User: The target is a type II toxin-antitoxin system VapC family toxin from Bacteroidota.

Target sequence: MNGNKVVLDSNIIIYLTKKQVEGTFLLNYDEVYVSIVAYMEVLGFHFTDPQEQQGTEEFLRQVEIIHTDFLIADFVIGYRKTRKIKLPDAITLATARRLNADLITVNEQDFRGLDPLVRIVVPPLIDR

Starting minibinder sequence: MPEFFKGFPPEALRVLERLYREYRAARRRLESGEGLTPEEREEDEEEARRAVRTMAIIIFVFALQLN

Computed backbone of the complex, before any changes:
């Protein structure tokens, strides 16, 4: 019913390209999105391995990037009045809310219970 | 069987096949042309674009993780 849309947080994108999470969760979704702030966080990340950086850049060229509009901003404002949450995290959550999408993250703690209309999904990490 | 998809899990291949069928169906509706309103045409074009984009994402991620 909520459609098969997903927003990826920045850490999930990094984990995908570093092979620290399996991409199998993508198979549950028809539409994959990334907020503009998650895009900025990922490309601002200092990769030690140039091949991981290149793979991450190529991944982001294929994903639809969602810019922050006033509807997203209104959700962000509400979240930050409710809880001490970092602005990029609030924008990523608000982007998922705006799109009626799930949010995939490596750690749900910053998001848990903040917006009951956004399902938070934590995929299994790959054991080493 | 394309060598490129060697090692992809069967579920990924099934999803890629479904997306390809959705893409082809949208393309057939657009190519027939008859009776589509501008809104219906735009919806079919967006469906085709989304299917291709999602296929590309899946292919890229699984190919990357197999290497």
């Amino acid at each position: 019913m909520n459609g098969n849309k997903v927003v990826l947080d920045s850490n999930i994108i990094i984990y995908l390209t570093k092979k620290q999470v399996e991409g199998t969760f993508l198979l549950n979704y028809d539409e994959v999105y990334v907020s503009i702030v998650a895009y900025m966080e990922v490309l601002g990340f200092h990769f030690t391995d140039p091949q991981e950086q290149q793979g991450t850049e190529e991944f982001l060229r294929q994903v639809e990037i969602i810019h922050t509009d006033f509807l997203i901003a209104d959700f962000v404002i509400g979240y930050r009045k409710t809880r001490k949450i970092k602005l990029p995290d609030a924008i990523t959550l608000a982007t998922a809310r705006r799109l009626n999408a799930d949010l995939i993250t490596v750690n749900e703690q910053d998001f848990r219970g903040l917006d009951p209309l956004v399902r938070i999904v934590v995929p299994p990490l790959i054991d080493r | 069987m394309p060598e490129f998809f060697k090692g992809f899990p069967p579920e990924a291949l099934r999803v890629l096949e479904r997306l390809y069928r959705e893409y082809r169906a949208a393309r057939r509706r657009l190519e027939s042309g008859e009776g589509l309103t501008p809104e219906e045409r735009e919806e079919d074009e967006e469906e085709a674009r989304r299917a291709v984009r999602t296929m590309a994402i899946i292919i890229f991620v699984f190919a990357l993780q197999l290497n």

Reply: The structures and binding effects discussed here are model predictions, not experimental results.

User: What do Arg53Phe and Ile58Val do in the binder's second helix?

Reply: Arg53 forms a salt bridge with target Glu64, and Ile58 rests against target Leu27. The mutant comes out far behind the starting design in the prediction. Phe53 only grazes target Gln62 and Glu64, and Val58 hardly reaches Leu27, so lost charge pairing and looser packing may both contribute.

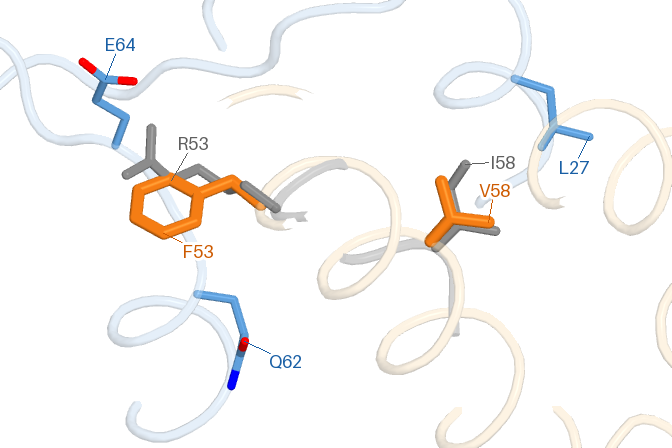
Arg53Phe and Ile58Val, with old side chains in gray, new ones in orange, and target Leu27, Gln62 and Glu64 in blue. Each close-up shows one of several predicted models, with close polar atoms joined by dashes; the discussion ignores those that don't recur across predictions.

User: What about Arg50Met and Arg53Lys, in the same helix?

Reply: These arginines pair with target Glu31 and Glu64, respectively. This mutant comes out ahead in the prediction and becomes the best design so far. Met50 lies against target Glu31, Tyr33 and Glu64, while Lys53 keeps the salt bridge and hydrogen-bonds to the backbone of target Gln62. Broader packing and the new bond plausibly outweigh the lost Glu31 pairing.

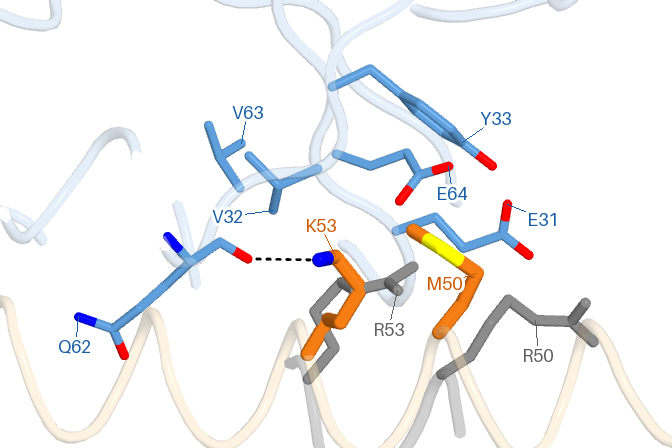
Arg50Met and Arg53Lys beside target Glu31, Tyr33, Gln62 and Glu64.

User: On that design, how do Glu22Arg, Phe62Tyr, Leu64Asn and Asn67Met fare?

Reply: Binder Glu22, in the first helix, sits near the like-charged target Asp30. Phe62 covers target Gly23, Thr24 and Leu27, Leu64 touches target Thr17 and Lys19, and the terminal Asn67 bonds to that lysine through its backbone. The prediction puts the mutant behind. Arg22 bridges to target Asp30 and Glu31, but Tyr62 and Met67 lose steady contact and Asn64 keeps little, suggesting that this end of the binder loosens.

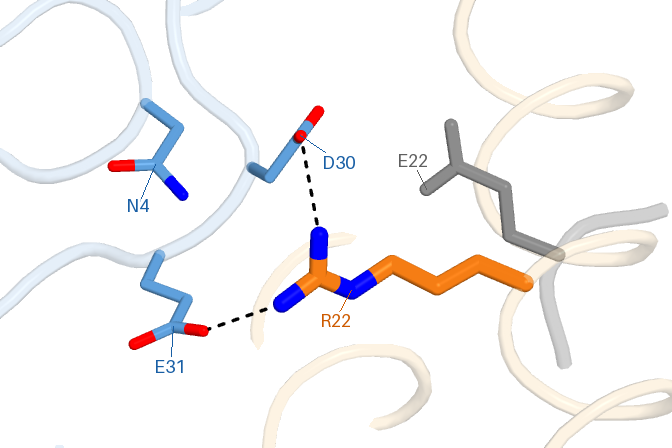
Glu22Arg with target Asp30 and Glu31.

User: And Ala12Ser, Lys53Glu, Ile57Leu and Phe60Val?

Reply: Ala12 touches target Leu27, and Lys53 pairs with target Glu64. Ile57 nestles among target Leu26, Val32, Phe59, Gln62 and Val63, while Phe60 spans target Gly55, Glu58, Phe59 and Gln62. The combination comes out far behind in the prediction. Ser12 keeps its contact, but Glu53 faces a like charge, Leu57 loses Leu26, and Val60 loses Gly55 and Phe59. Repulsion and thinner packing are likely causes.

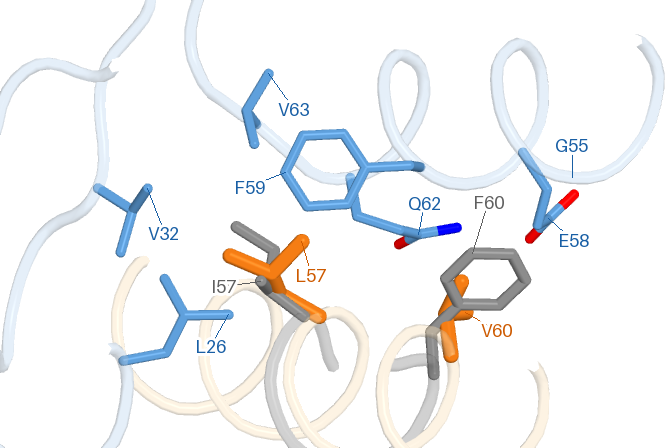
Ile57Leu and Phe60Val among target Leu26, Val32, Gly55, Glu58 and Phe59.

User: What happens with Met50Arg and Gln65Met?

Reply: Met50 sits against target Glu31, Tyr33 and Glu64. Gln65, late in the second helix, hydrogen-bonds to the target backbone at Leu16, Val21 and Gly23. In the prediction, this pair lands far behind the best design so far. Arg50 regains its salt bridge but covers less surface, and Met65 merely leans on target Lys19. Methionine cannot replace the amide's hydrogen bonds, which probably matters.

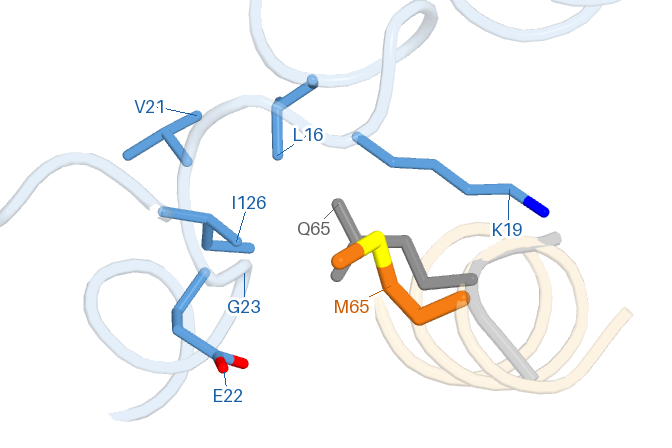
Gln65Met near target Leu16, Lys19, Val21 and Gly23.

User: How about Glu11Met, Val15Phe, Leu64Glu and Gln65Phe?

Reply: Glu11 and Val15 touch target Leu27 from the first helix, Leu64 meets target Thr17 and Lys19, and Gln65 holds the target backbone. This mutant comes out far behind in the prediction. Met11 and Phe15 retain Leu27, and Phe15 adds target Tyr29, but binder Glu64 and Phe65 make no lasting contact. The end of the second helix appears to lose its anchor.

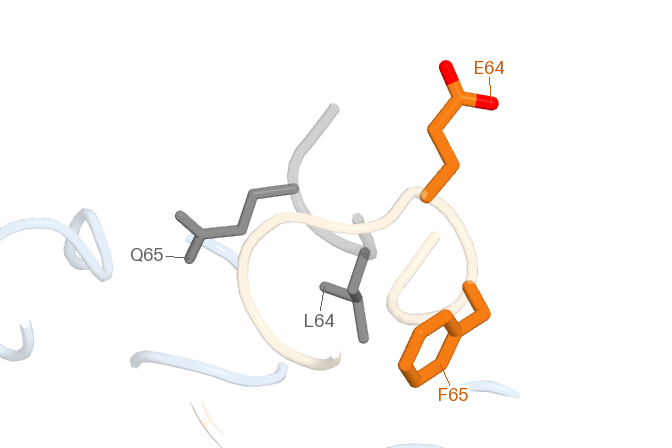
Gln65Phe and Leu64Glu, with the old binder laid onto the new pose.

User: What do Glu11Lys and Ile57Trp give?

Reply: Glu11 lies against target Leu27, and Ile57 occupies the largely hydrophobic patch around target Phe59. The predicted result is far behind. Lys11 adds a hydrogen bond to target Asn28, but Trp57 loses target Phe59 and Val63, and contacts shift along both helices. The large ring may change how the binder sits.

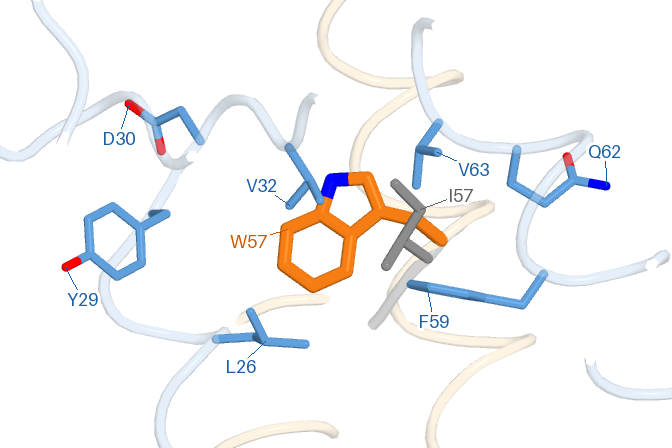
Ile57Trp among target Leu26, Val32, Phe59, Gln62 and Val63.

User: And Glu22Gln with Arg49Met?

Reply: Binder Glu22 is close to target Asp30, while Arg49, in the second helix, bridges to target Glu64. The mutant comes out about level in the prediction and is not carried forward. Both new side chains only brush those partners. Removing a repulsion may offset removing an attraction.

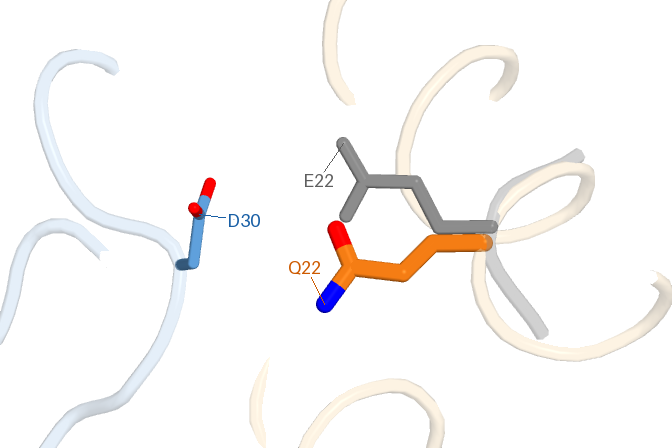
Glu22Gln beside target Asp30.

User: What about Leu19Lys and Ile57Pro?

Reply: Leu19, in the first helix, touches target Asp30, and Ile57 fills the hydrophobic patch. This pair falls behind in the prediction. The new lysine forms a salt bridge with Asp30, but Pro57 retains only target Val32 and Gln62. Lost packing, perhaps with proline's disruption of helical hydrogen bonding, likely outweighs that gain.

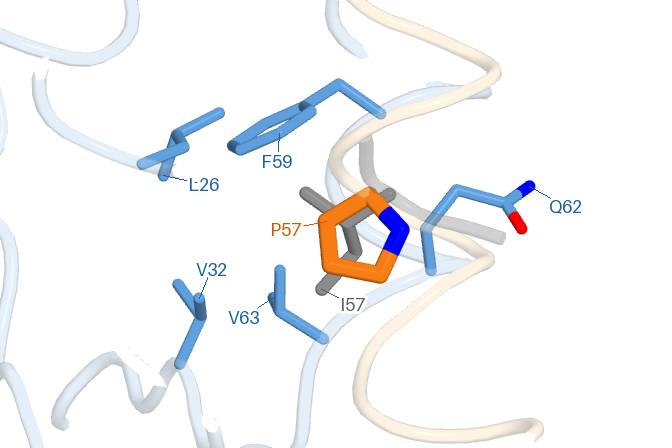
Ile57Pro with target Leu26, Val32, Phe59, Gln62 and Val63.

User: How do Val15Tyr and Ala56Glu compare?

Reply: Val15 contacts target Leu27, and Ala56, in the second helix, just reaches target Gln62. The prediction places the mutant behind the best design so far. Tyr15 adds packing and a backbone hydrogen bond at target Tyr29, while Glu56 still hardly engages. Elsewhere, Ile57 loses target Leu26 and Asn67 loses its bond to target Lys19, which may reflect a small shift in fit.

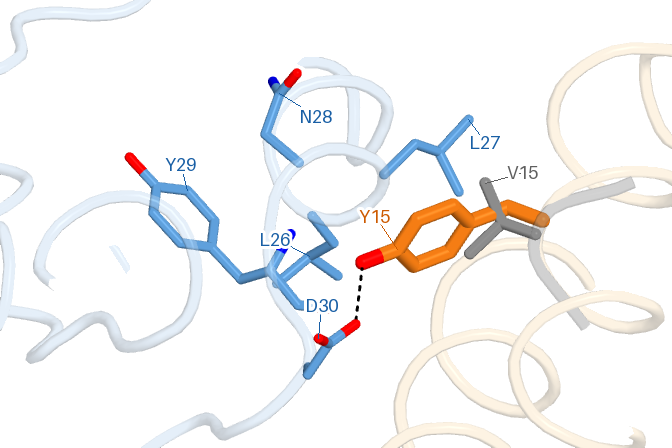
Val15Tyr near target Leu27 and Tyr29.

User: What follows from Phe4Ile, Val15Ala, Met50His and Gln65Tyr?

Reply: Phe4 lies in a loop without steady target contact. Val15 touches target Leu27, Met50 covers the area around target Tyr33, and Gln65 bonds to the target backbone. Together the mutations come out behind in the prediction. Ile4 stays unengaged, Ala15 keeps Leu27, and His50 bonds to Tyr33 but loses target Glu64. Tyr65 keeps a bond to target Val21 but none to Leu16 or Gly23, a plausible part of the cost.

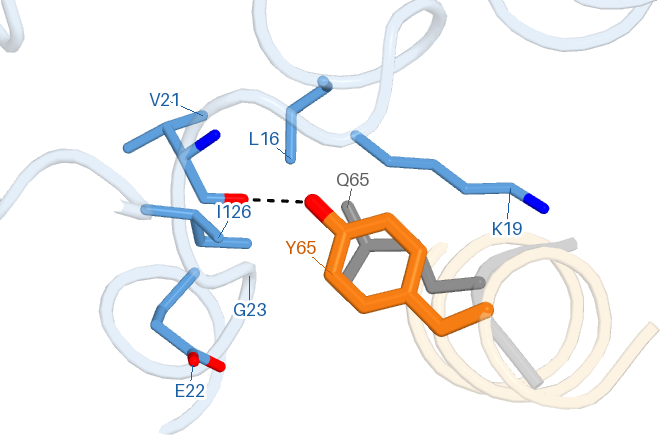
Gln65Tyr among target Leu16, Lys19, Val21, Glu22 and Gly23.

User: And Glu46His with Ile57Val?

Reply: Glu46, in the second helix, grazes target Tyr33, and Ile57 sits in the hydrophobic patch. The mutant comes out ahead in the prediction, so both mutations join the best design so far. His46 hydrogen-bonds to target Glu31, Val57 keeps the patch apart from target Val32, and Ala56 settles against target Gln62. Removing an acid near Glu31 could help, as could a compact branched residue at 57, but their effects are not separated.

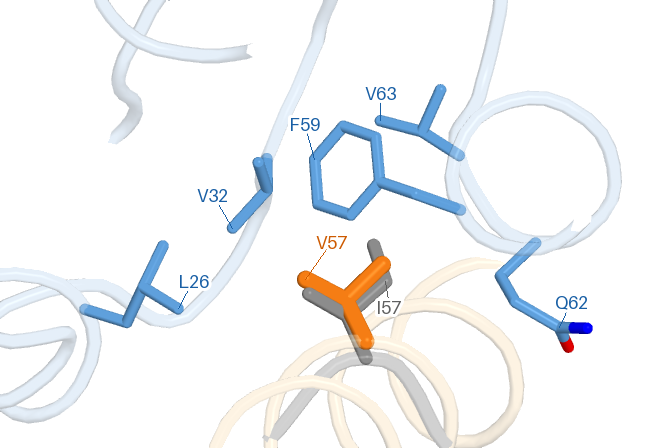
Ile57Val among target Leu26, Val32, Phe59, Gln62 and Val63.

User: From there, what do Met50Arg and Leu64Met do?

Reply: Met50 touches target Glu31, Tyr33 and Glu64. Leu64 meets target Thr17 and Lys19, also bonding to the lysine through its backbone. In the prediction, this mutant ends up behind. Arg50 contacts target Asp30 and Glu31, leaving Tyr33 and Glu64, and Met64 keeps only Thr17. Reduced coverage at either site could explain it.

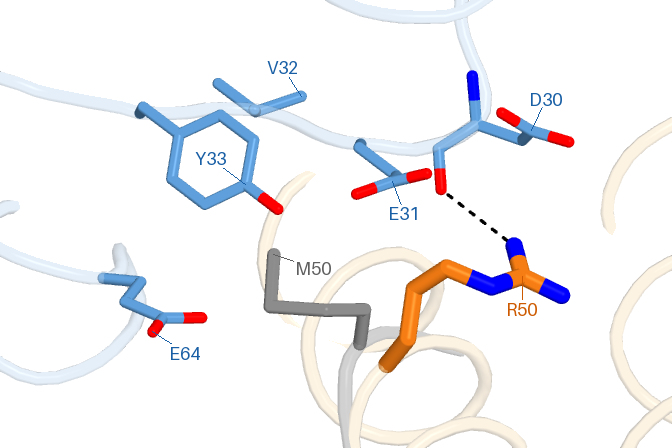
Met50Arg beside target Asp30, Glu31, Tyr33 and Glu64.

User: What about Met50Leu and Phe60Glu?

Reply: Met50 lies across the target's Tyr33 area, and Phe60 rests on target Gly55, Glu58 and Phe59. The pair comes out behind in the prediction. Leu50 preserves methionine's partners, whereas Glu60 gives up the ring's packing and brings a negative charge near Glu58. That makes position 60 the likelier cause.

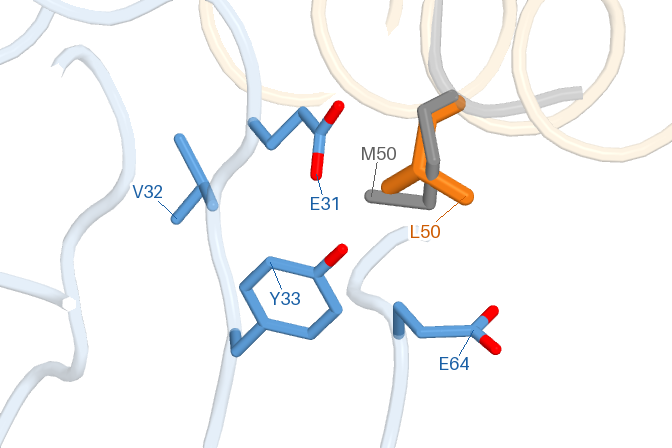
Met50Leu with target Glu31, Tyr33 and Glu64.

User: How do Leu19Val, Arg49Met, Ala56Glu and Ile58Glu fare?

Reply: Leu19 and Arg49 lightly touch target Asp30 and Glu64, respectively, while Ala56 meets target Gln62 and Ile58 meets target Leu27. The prediction leaves this mutant far behind. It cannot be placed on the target with confidence, so there are no contacts to explain the result. Putting a charge against hydrophobic Leu27 is one possible problem.

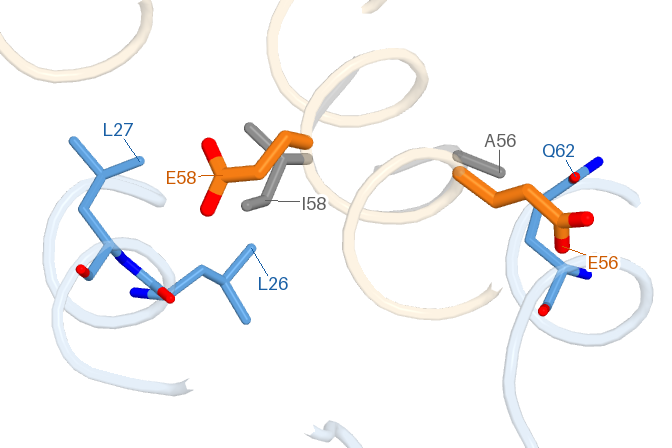
Ala56Glu and Ile58Glu, with the mutant laid onto the earlier design's pose near target Leu26, Leu27 and Gln62.

User: And Arg18Glu, Ala56Gly, Ile58Lys and Phe60Met?

Reply: Arg18 bridges from the first helix to target Asp30. Ala56 touches target Gln62, Ile58 touches target Leu27, and Phe60 covers target Gly55, Glu58 and Phe59. This set comes out far behind in the prediction. Lys58 still packs and bonds to the backbone of target Tyr29, but Glu18 disengages, Gly56 scarcely reaches Gln62, and Met60 keeps only Glu58. The lost salt bridge and packing probably add up, and glycine may weaken the helix.

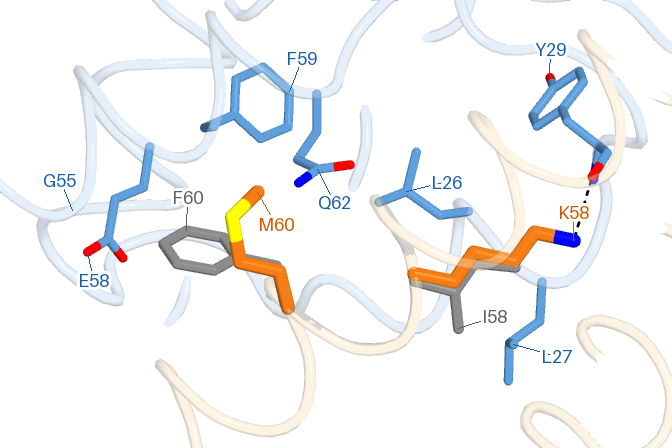
Phe60Met and Ile58Lys near target Leu27, Tyr29, Glu58 and Phe59.

User: What happens with Val15Ala, Glu22Arg, Arg49Tyr and Leu64Trp?

Reply: Val15 touches target Leu27, binder Glu22 faces target Asp30, Arg49 grazes target Glu64, and Leu64 meets target Thr17 and Lys19. The mutant comes out ahead in the prediction and becomes the best design so far. Ala15 retains Leu27, Arg22 forms a salt bridge with Asp30, and Tyr49 hydrogen-bonds to Glu64. Trp64 bonds to the Thr17 backbone and reaches target Gly55, while Arg18 gains bonds to the target backbone at Leu27 and Tyr29. Better charge matching and added hydrogen bonds likely share the credit.

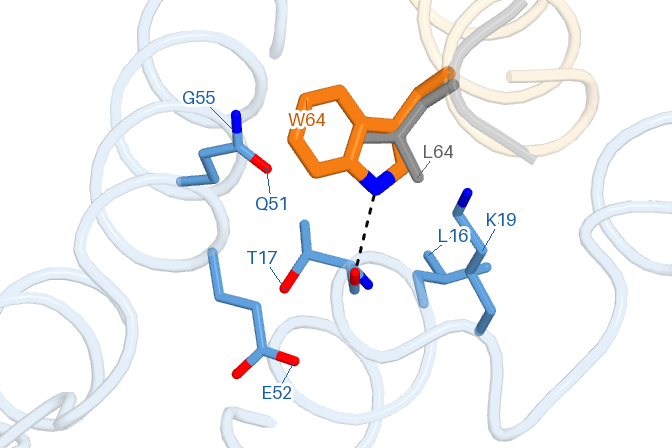
Leu64Trp beside target Thr17, Lys19 and Gly55.

User: On that design, what about Val57Arg and Phe62Leu?

Reply: Val57 contacts target Phe59, Gln62 and Val63, and Phe62 covers target Gly23, Thr24 and Leu27. This pair finishes far behind in the prediction. Arg57 bonds to the target backbone at Asp30 and Gln62, but Leu62 makes only faint contact and Arg18 loses its backbone bonds. A long, charged side chain in the hydrophobic patch and the missing ring may both disturb the fit.

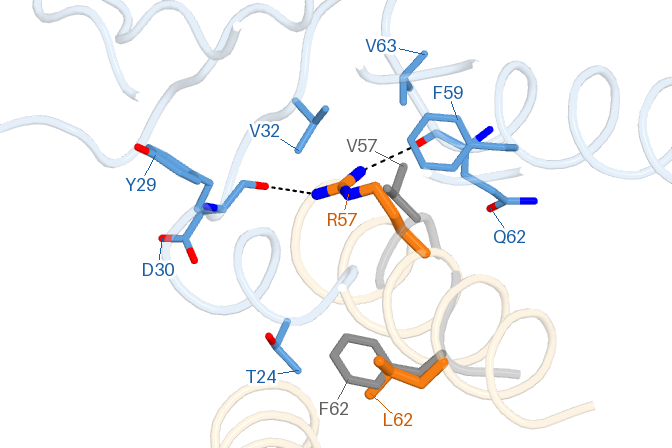
Val57Arg and Phe62Leu with target Thr24, Asp30, Val32, Phe59 and Gln62.

User: Which design is best overall?

Reply: It is the one carrying Val15Ala, Glu22Arg, Glu46His, Arg49Tyr, Arg50Met, Arg53Lys, Ile57Val and Leu64Trp. It comes out far ahead of the start in the prediction, with a confidently modelled interface.

Final sequence: MPEFFKGFPPEALRALERLYRRYRAARRRLESGEGLTPEEREEDEHEAYMAVKTMAVIIFVFAWQLN

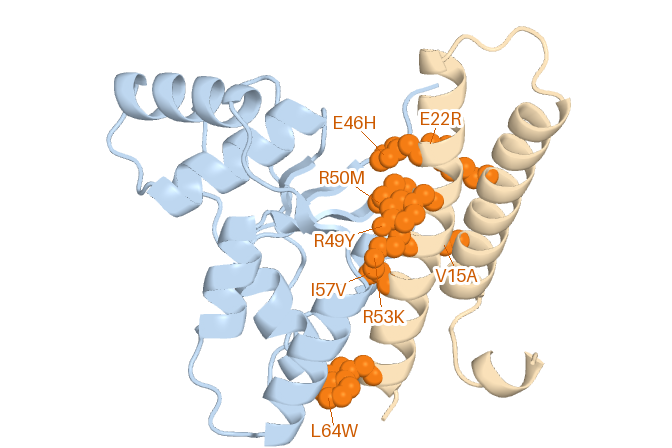
The whole final complex, with the target in pale blue, the binder in pale orange, and side chains that differ from the start as orange spheres.

User: What does this target want from a binder?

Reply: The mutations come in groups, so individual preferences are inferences. The predictions favor a hydrophobic face on the second helix: compact Val57 and Val61 against target Phe59, Ile58 against target Leu27, and the rings of Phe60 and Phe62 over target Gly55 and Gly23. At the helix's end, they favor Gln65, whose amide bonds to the target backbone, and Trp64, which both packs and hydrogen-bonds.

Around that core, they favor basic or neutral partners for the target's acids: Arg18 and Arg22 by target Asp30, and His46, Tyr49, Met50 and Lys53 along target Glu31, Tyr33 and Glu64. They disfavor designs with acids at binder positions 18, 53, 58 or 60, with tryptophan, arginine or proline at 57, or with Phe60, Phe62 or Gln65 replaced. A new salt bridge at the edge is not expected to make up for losing the core packing or the bonds to the target backbone.